Interviewer: One arginine stands out on this target, with acidic and greasy binder side chains gathered around it. The target is an RNA-binding S4 domain-containing protein from flowering plants (Mesangiospermae), and the binder is a small helical protein.
Target sequence: EQVGKVGVSCTQIPLLAIEYEPPRTKSFKTVESSLRVDAVASAGFKISRTKLGSMISSGDVRVNWSLVSKSGATLKAGDVVSVSGMGRLKIGEIVTTKKGKYVIQLIQYL
Starting binder: VEAEIKRLDKRIDRLSSFLNYLNQELEYEDDDDPDAKRKDARIDRLDDMLDKLMNRLDKIMNVYERSGDGDDADAQEIIDELNDMVDDIMRRI
What holds that arginine at the start?

Designer: It is the target's R49, on a helix. Binder residue D51 forms a salt bridge with it and with the target's R36, while binder M54 packs on R49 and T50. Elsewhere, the binder's D31, D40 and D44 pair with the target lysines K98, K99 and K101, D58 hydrogen-bonds to S71, and E65 packs on S57. All of this is modelled: the structures are computed, and each verdict on binding comes from a predicted score for the interface, not from an experiment.

Interviewer: The first round makes a double substitution on the binder's helix 2, L50Q/M54Y. How does it do?

Designer: It is predicted to be tolerated, with affinity about level, so the parent stays. L50 only grazes R49, and Q50 does the same. M54 covers R49 and T50, whereas Y54 keeps only R49. D13 gains contacts with S48 and T50, but D40 loses its salt bridge with K101. These gains and losses may offset each other.

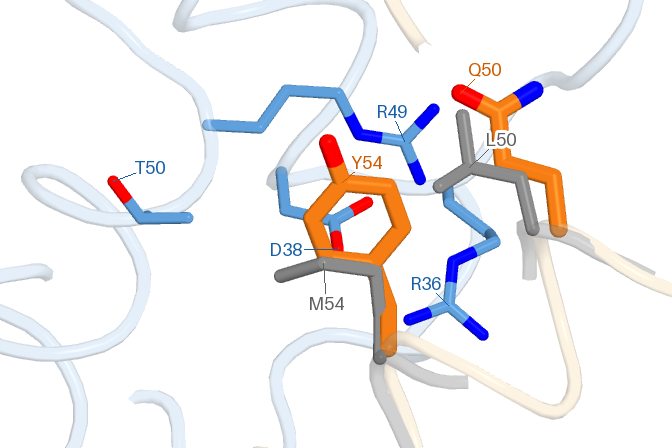
M54Y, made together with L50Q, near target residues R36, D38, R49 and T50, with the old side chain gray, the new one orange and the target blue. In every panel, a dashed line is a polar contact in that particular model; the description keeps to bonds found in a majority of the models.

Interviewer: Next is L26M, on helix 1 beside the target's K99. What happens?

Designer: Little changes: L26M is computed to be neutral, and the parent is kept. L26 bonds to K99 through its own backbone. M26 loses that bond and has only slight contact with K99. Both side chains are greasy and of similar size, which may be why the swap matters so little.

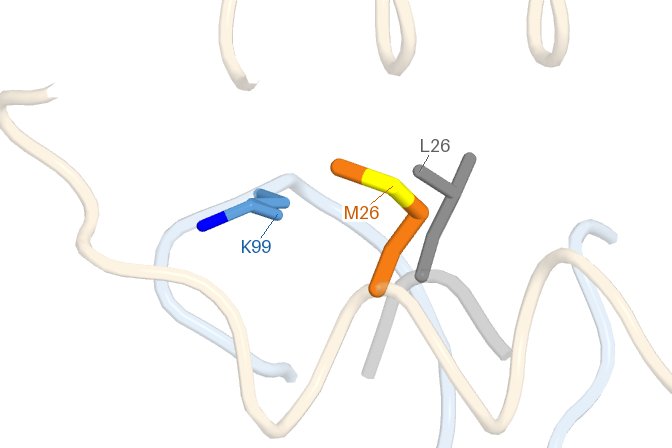
L26M beside target residue K99.

Interviewer: Now S16D/M54F, which changes helix 1 and helix 2 together. What is the verdict?

Designer: The pair is expected to enhance affinity, and it becomes the new parent. S16 hardly meets R49, while D16 packs on it and forms a salt bridge. F54 covers R49 and T50, just as M54 does. A new negative charge facing an arginine is a plausible source of the gain, but the two substitutions arrive together, so neither can be credited alone.

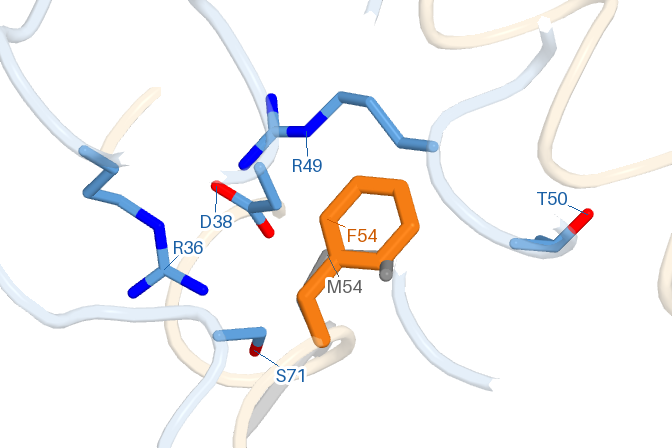
M54F, made together with S16D, near target residues R36, D38, R49, T50 and S71.

Interviewer: D16E keeps the negative charge at that helix 1 position but lengthens the side chain. Does the model accept it?

Designer: No, D16E is computed to be unfavorable, and the parent stands. D16 packs on R49 and pairs with it. With E16, the prediction no longer places the binder reliably, so there are no new contacts to read. Since the charge is unchanged, the extra length is the likely problem.

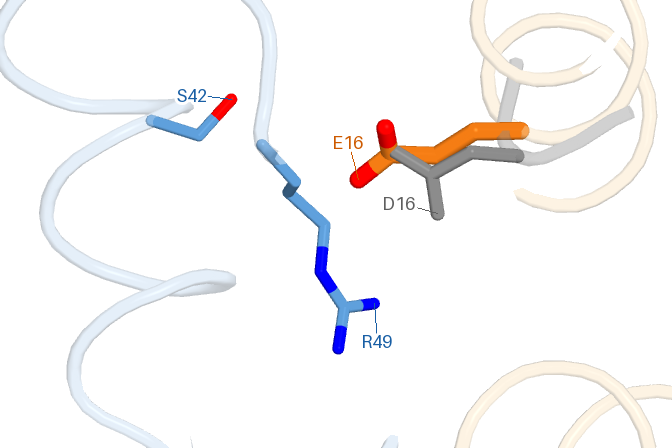
D16E near target residues S42 and R49.

Interviewer: D51Y replaces the helix 2 aspartate that sits between two target arginines. And the outcome?

Designer: It is predicted to be severely damaging, so the parent is unchanged. D51 forms salt bridges with both R36 and R49 and packs on R36. With Y51, the modelled complex is too uncertain to describe. Tyrosine is bulky and carries no negative charge to offer two arginines, which probably explains the large drop.

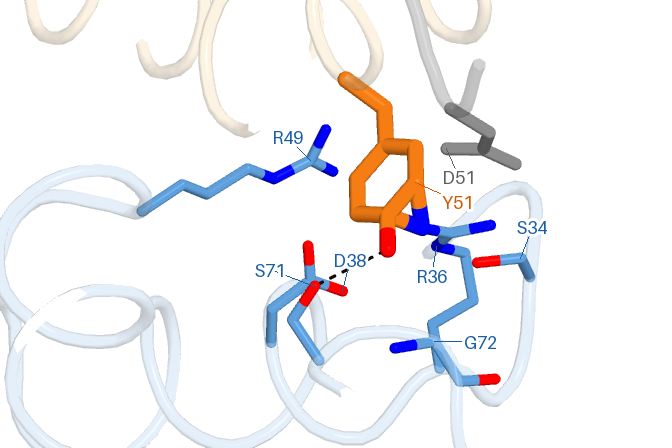
D51Y near target residues S34, R36, D38, R49, S71 and G72.

Interviewer: N55D is a nearly same-sized swap, also on helix 2, facing R36. Where does it land?

Designer: Predicted affinity increases, and N55D is carried forward. N55 hydrogen-bonds to R36, and D55 replaces that bond with a salt bridge. The added negative charge likely suits the arginine better than a neutral amide does.

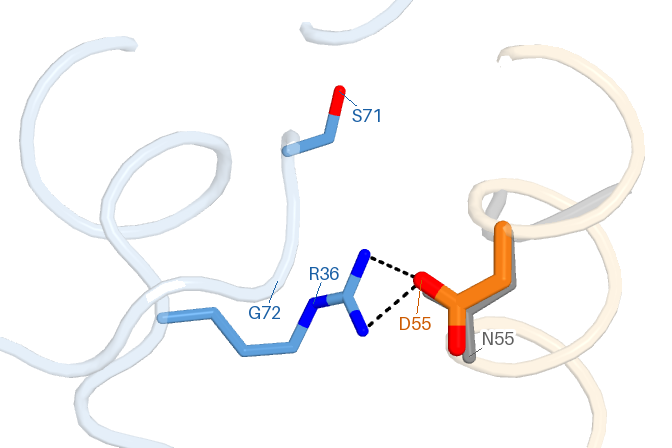
N55D near target residues R36, S71 and G72.

Interviewer: E29D shortens an acidic residue in the loop after helix 1. Does that register?

Designer: Barely, if at all: the substitution is expected to leave affinity about where it is, and the parent remains. E29 touches K99 through its backbone, and D29 does the same. Around it, D40 trades its salt bridge with K101 for one with K99, while D13 and E27 each lose some packing. A contact made by the backbone gives the side chain little say, which fits the flat result.

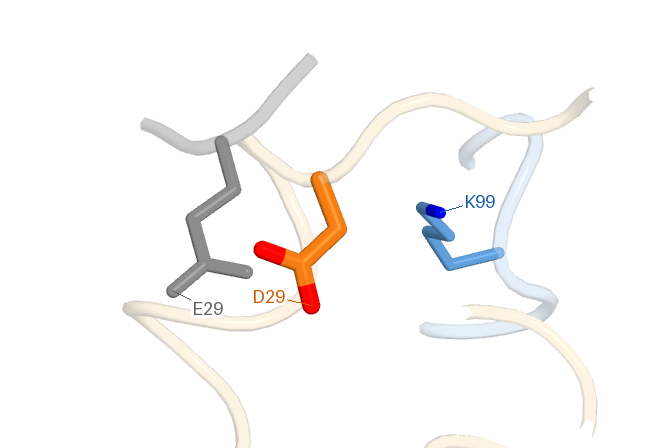
E29D near target residue K99.

Interviewer: D9A removes a charge from helix 1, next to the target's T50. Is that a loss?

Designer: It is predicted to be advantageous, and A9 joins the parent. D9 packs on T50 without a charged partner, and A9 still packs there. L57 picks up packing on T50 and N62 a hydrogen bond to S57, while I12, D40 and D58 each give up a contact. Perhaps a small, neutral side chain simply suits threonine better than an unpaired charge.

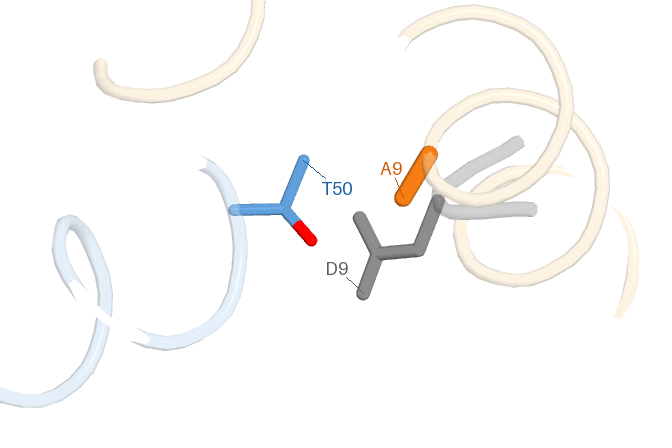
D9A near target residue T50.

Interviewer: D47N/D58N/A75I changes two residues on helix 2 and one on helix 3. How does the trio fare?

Designer: Together they are computed to be favorable, and all three are kept. N47 packs on S33 as D47 does, and N58 keeps the hydrogen bond to S71. Residue 75 has no steady contact with the target before or after. E29 even loses its backbone bond to K99. The contacts don't account for the gain, and nothing here shows which substitution brings it.

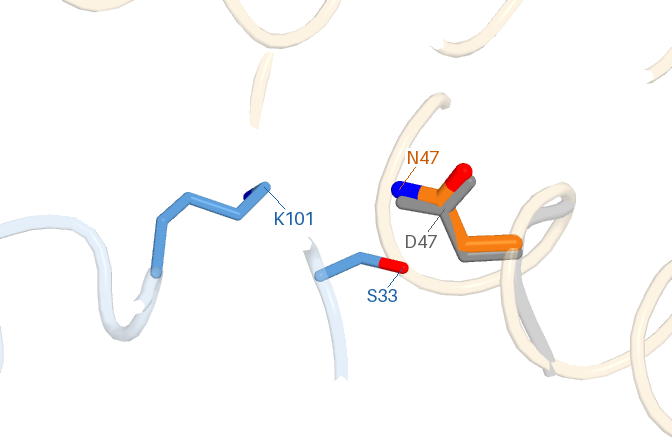
D47N, made together with D58N and A75I, near target residues S33 and K101.

Interviewer: D40V/L50N/N58D follows, all on helix 2, with N58D restoring the earlier aspartate. Any movement?

Designer: None to speak of: the set is predicted to be tolerated, and the parent holds. V40 still packs on K99 but gives up D40's salt bridge. N50 touches R49 as lightly as L50 does. D58 gains contact with S71, including a bond to its backbone. The lost charge pairing may be balanced by contacts gained elsewhere, though the mixture hides each substitution's share.

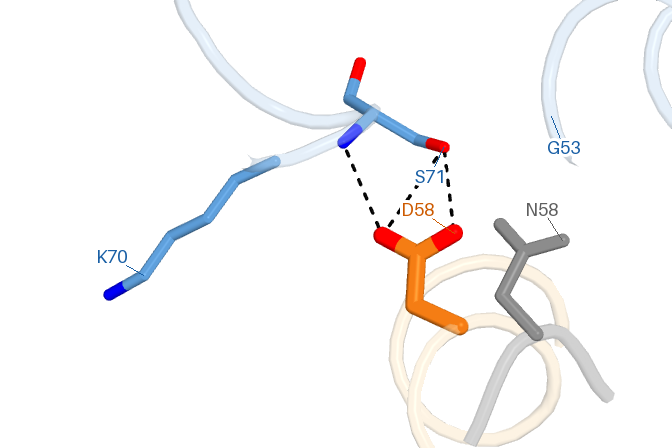
N58D, made together with D40V and L50N, near target residues G53, K70 and S71.

Interviewer: L26S/I60A/M61A trims three greasy side chains, one on helix 1 and two on helix 2. What does that do?

Designer: Predicted affinity increases, and the trimmed version becomes the parent. S26 keeps the backbone bond to K99 that L26 makes. Residue 60 has no steady contact either way, and residue 61 has only a faint one, which moves from S54 to S57. N58 now bonds to the backbone of S69 instead of to S71. None of the three large side chains does much at the interface, so losing them may cost little, but why the result improves is unclear.

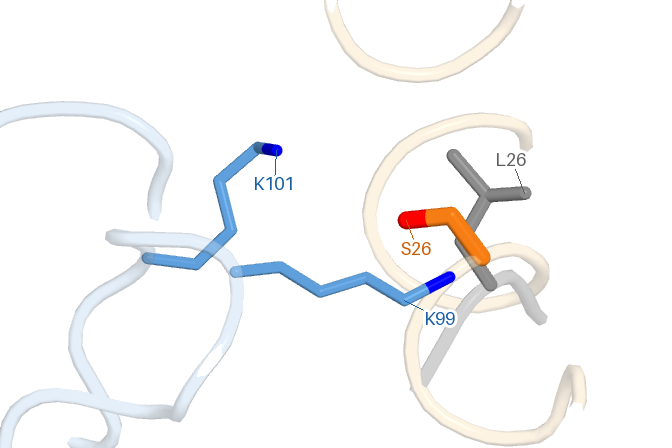
L26S, made together with I60A and M61A, near target residues K99 and K101.

Interviewer: E27M/F54V/D55L puts greasy side chains at three contact positions. Does the site take them?

Designer: It does not: the trio is expected to reduce affinity sharply, and the parent stays. E27 hydrogen-bonds to T97 and packs on T97 and K101, whereas M27 turns to V31 and V103. F54 covers R49 and T50, but V54 reaches only R49. L55 packs on R36 without D55's salt bridge. Losing two acids beside basic residues, plus an aromatic ring, plausibly explains the fall, although the shares can't be separated.

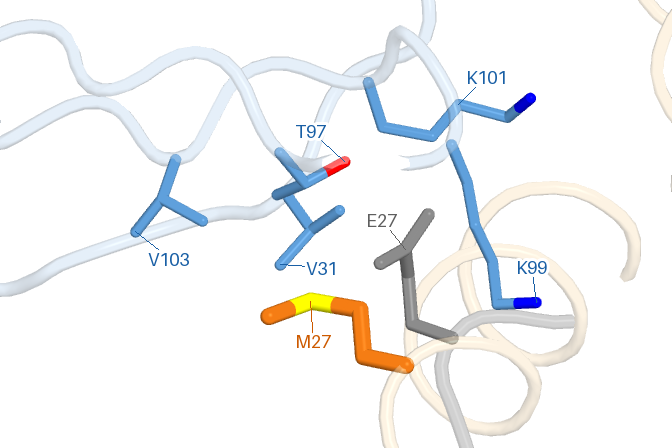
E27M, made together with F54V and D55L, near target residues V31, T97, K99, K101 and V103.

Interviewer: N62D/E81R pairs a helix 2 residue near S57 with one on helix 3. What is the result?

Designer: The pair is computed to be unfavorable, so it is dropped. N62 hydrogen-bonds to S57 and to the backbone of S69, while D62 keeps only the S57 bond. Residue 81 has no steady contact in either version. The lost bond is a reasonable suspect, but E81R isn't tested separately.

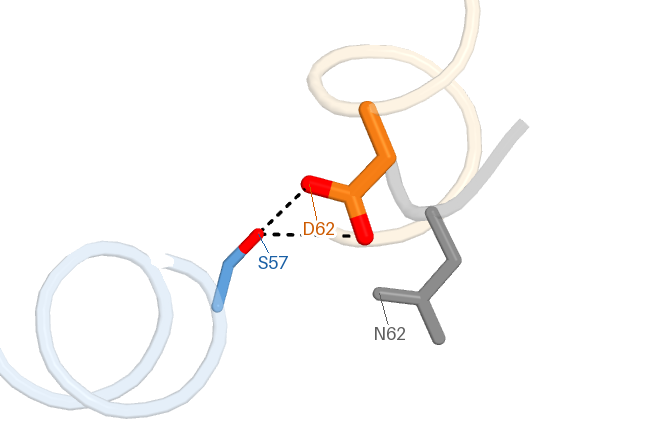
N62D, made together with E81R, near target residue S57, with the old binder laid onto the new pose.

Interviewer: D48R flips a charge on helix 2. Does the target notice?

Designer: Hardly: the substitution is predicted to be tolerated, and the parent is retained. Neither D48 nor R48 has a steady target contact, which fits the flat outcome. D31's salt bridge with K98 does disappear from the model, without visible cost.

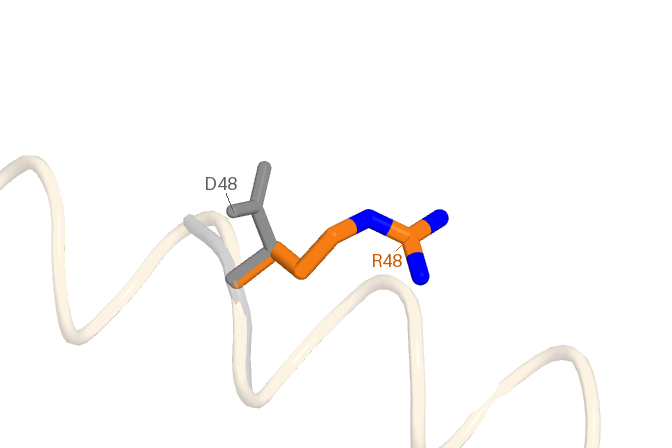
D48R, with no target residue close enough to be drawn.

Interviewer: D31K puts a lysine in the loop that faces the target's own lysines. Surely that matters?

Designer: Not in the prediction, which puts affinity about level and leaves the parent in place. D31 packs on K98 and pairs with it. K31 loses the salt bridge yet packs on both K98 and K99. That extra packing may make up for the lost attraction.

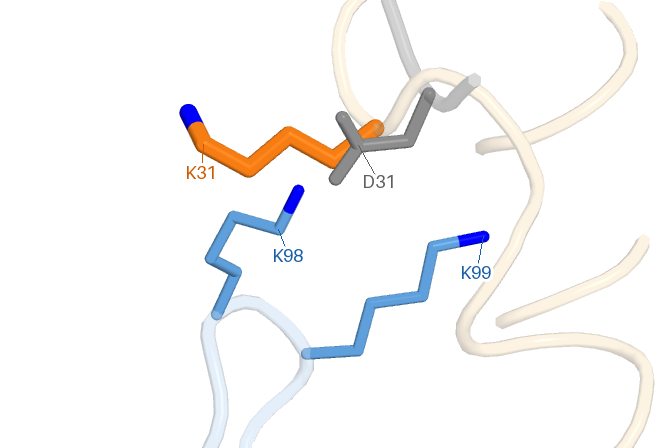
D31K near target residues K98 and K99.

Interviewer: D16E/E27K/D51Y combines two substitutions already seen with a charge reversal on helix 1. How does it come out?

Designer: It is predicted to be badly damaging, and the parent is untouched. The model finds no dependable placement for the binder, so the contacts of D16, E27 and D51 with R49, T97, K101 and R36 can't be traced. D16E and D51Y each do harm alone, which likely accounts for much of this. What E27K adds is unknown.

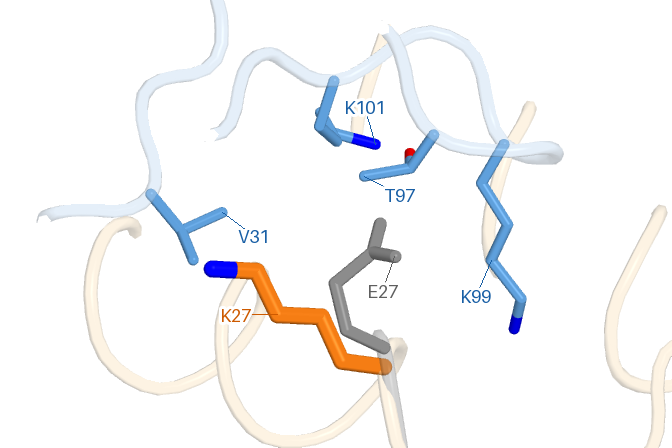
E27K, made together with D16E and D51Y, near target residues V31, T97, K99 and K101, with the variant laid onto the earlier design's pose.

Interviewer: That is the last round. Which design stands at the end?

Designer: The parent that emerges from L26S/I60A/M61A, which also carries D9A, S16D, D47N, M54F, N55D, D58N and A75I. Its predicted affinity is far higher than the starting design's.
Final binder: VEAEIKRLAKRIDRLDSFLNYLNQESEYEDDDDPDAKRKDARIDRLNDMLDKLFDRLNKAANVYERSGDGDDADIQEIIDELNDMVDDIMRRI

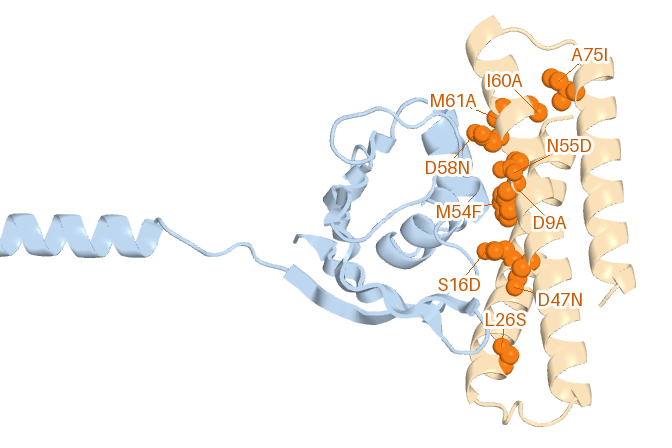
The whole final complex, with the target pale blue, the binder pale orange and the side chains that differ from the start shown as orange spheres.

Interviewer: So what does this target want from a binder?

Designer: Above all, the predictions favor acids facing its arginines. Position 51 needs a negative charge between R36 and R49, and tyrosine there is the clearest thing to avoid. Position 55 favors aspartate over asparagine, opposite R36. At 16, aspartate suits R49 and the longer glutamate does not.

Interviewer: And the rest of the surface?

Designer: Next to T50, small, neutral alanine at position 9 is favored over aspartate. At 54, phenylalanine spans R49 and T50 in the final design. Tyrosine and valine cover less, but each is tested only in company, so that preference is tentative. The same doubt applies to keeping glutamate at 27, near T97 and K101, and asparagine at 62, near S57 and S69.

Interviewer: Are the lysines as demanding as the arginines?

Designer: Apparently not. D31K is tolerated alone, and D40V is tolerated within a set, so single acids there look replaceable. Position 26 meets K99 through its backbone and accepts methionine, or serine within a favorable trio. The predictions therefore favor securing R36 and R49 first, keeping T50 covered, and treating the lysine edge as the freer place to vary.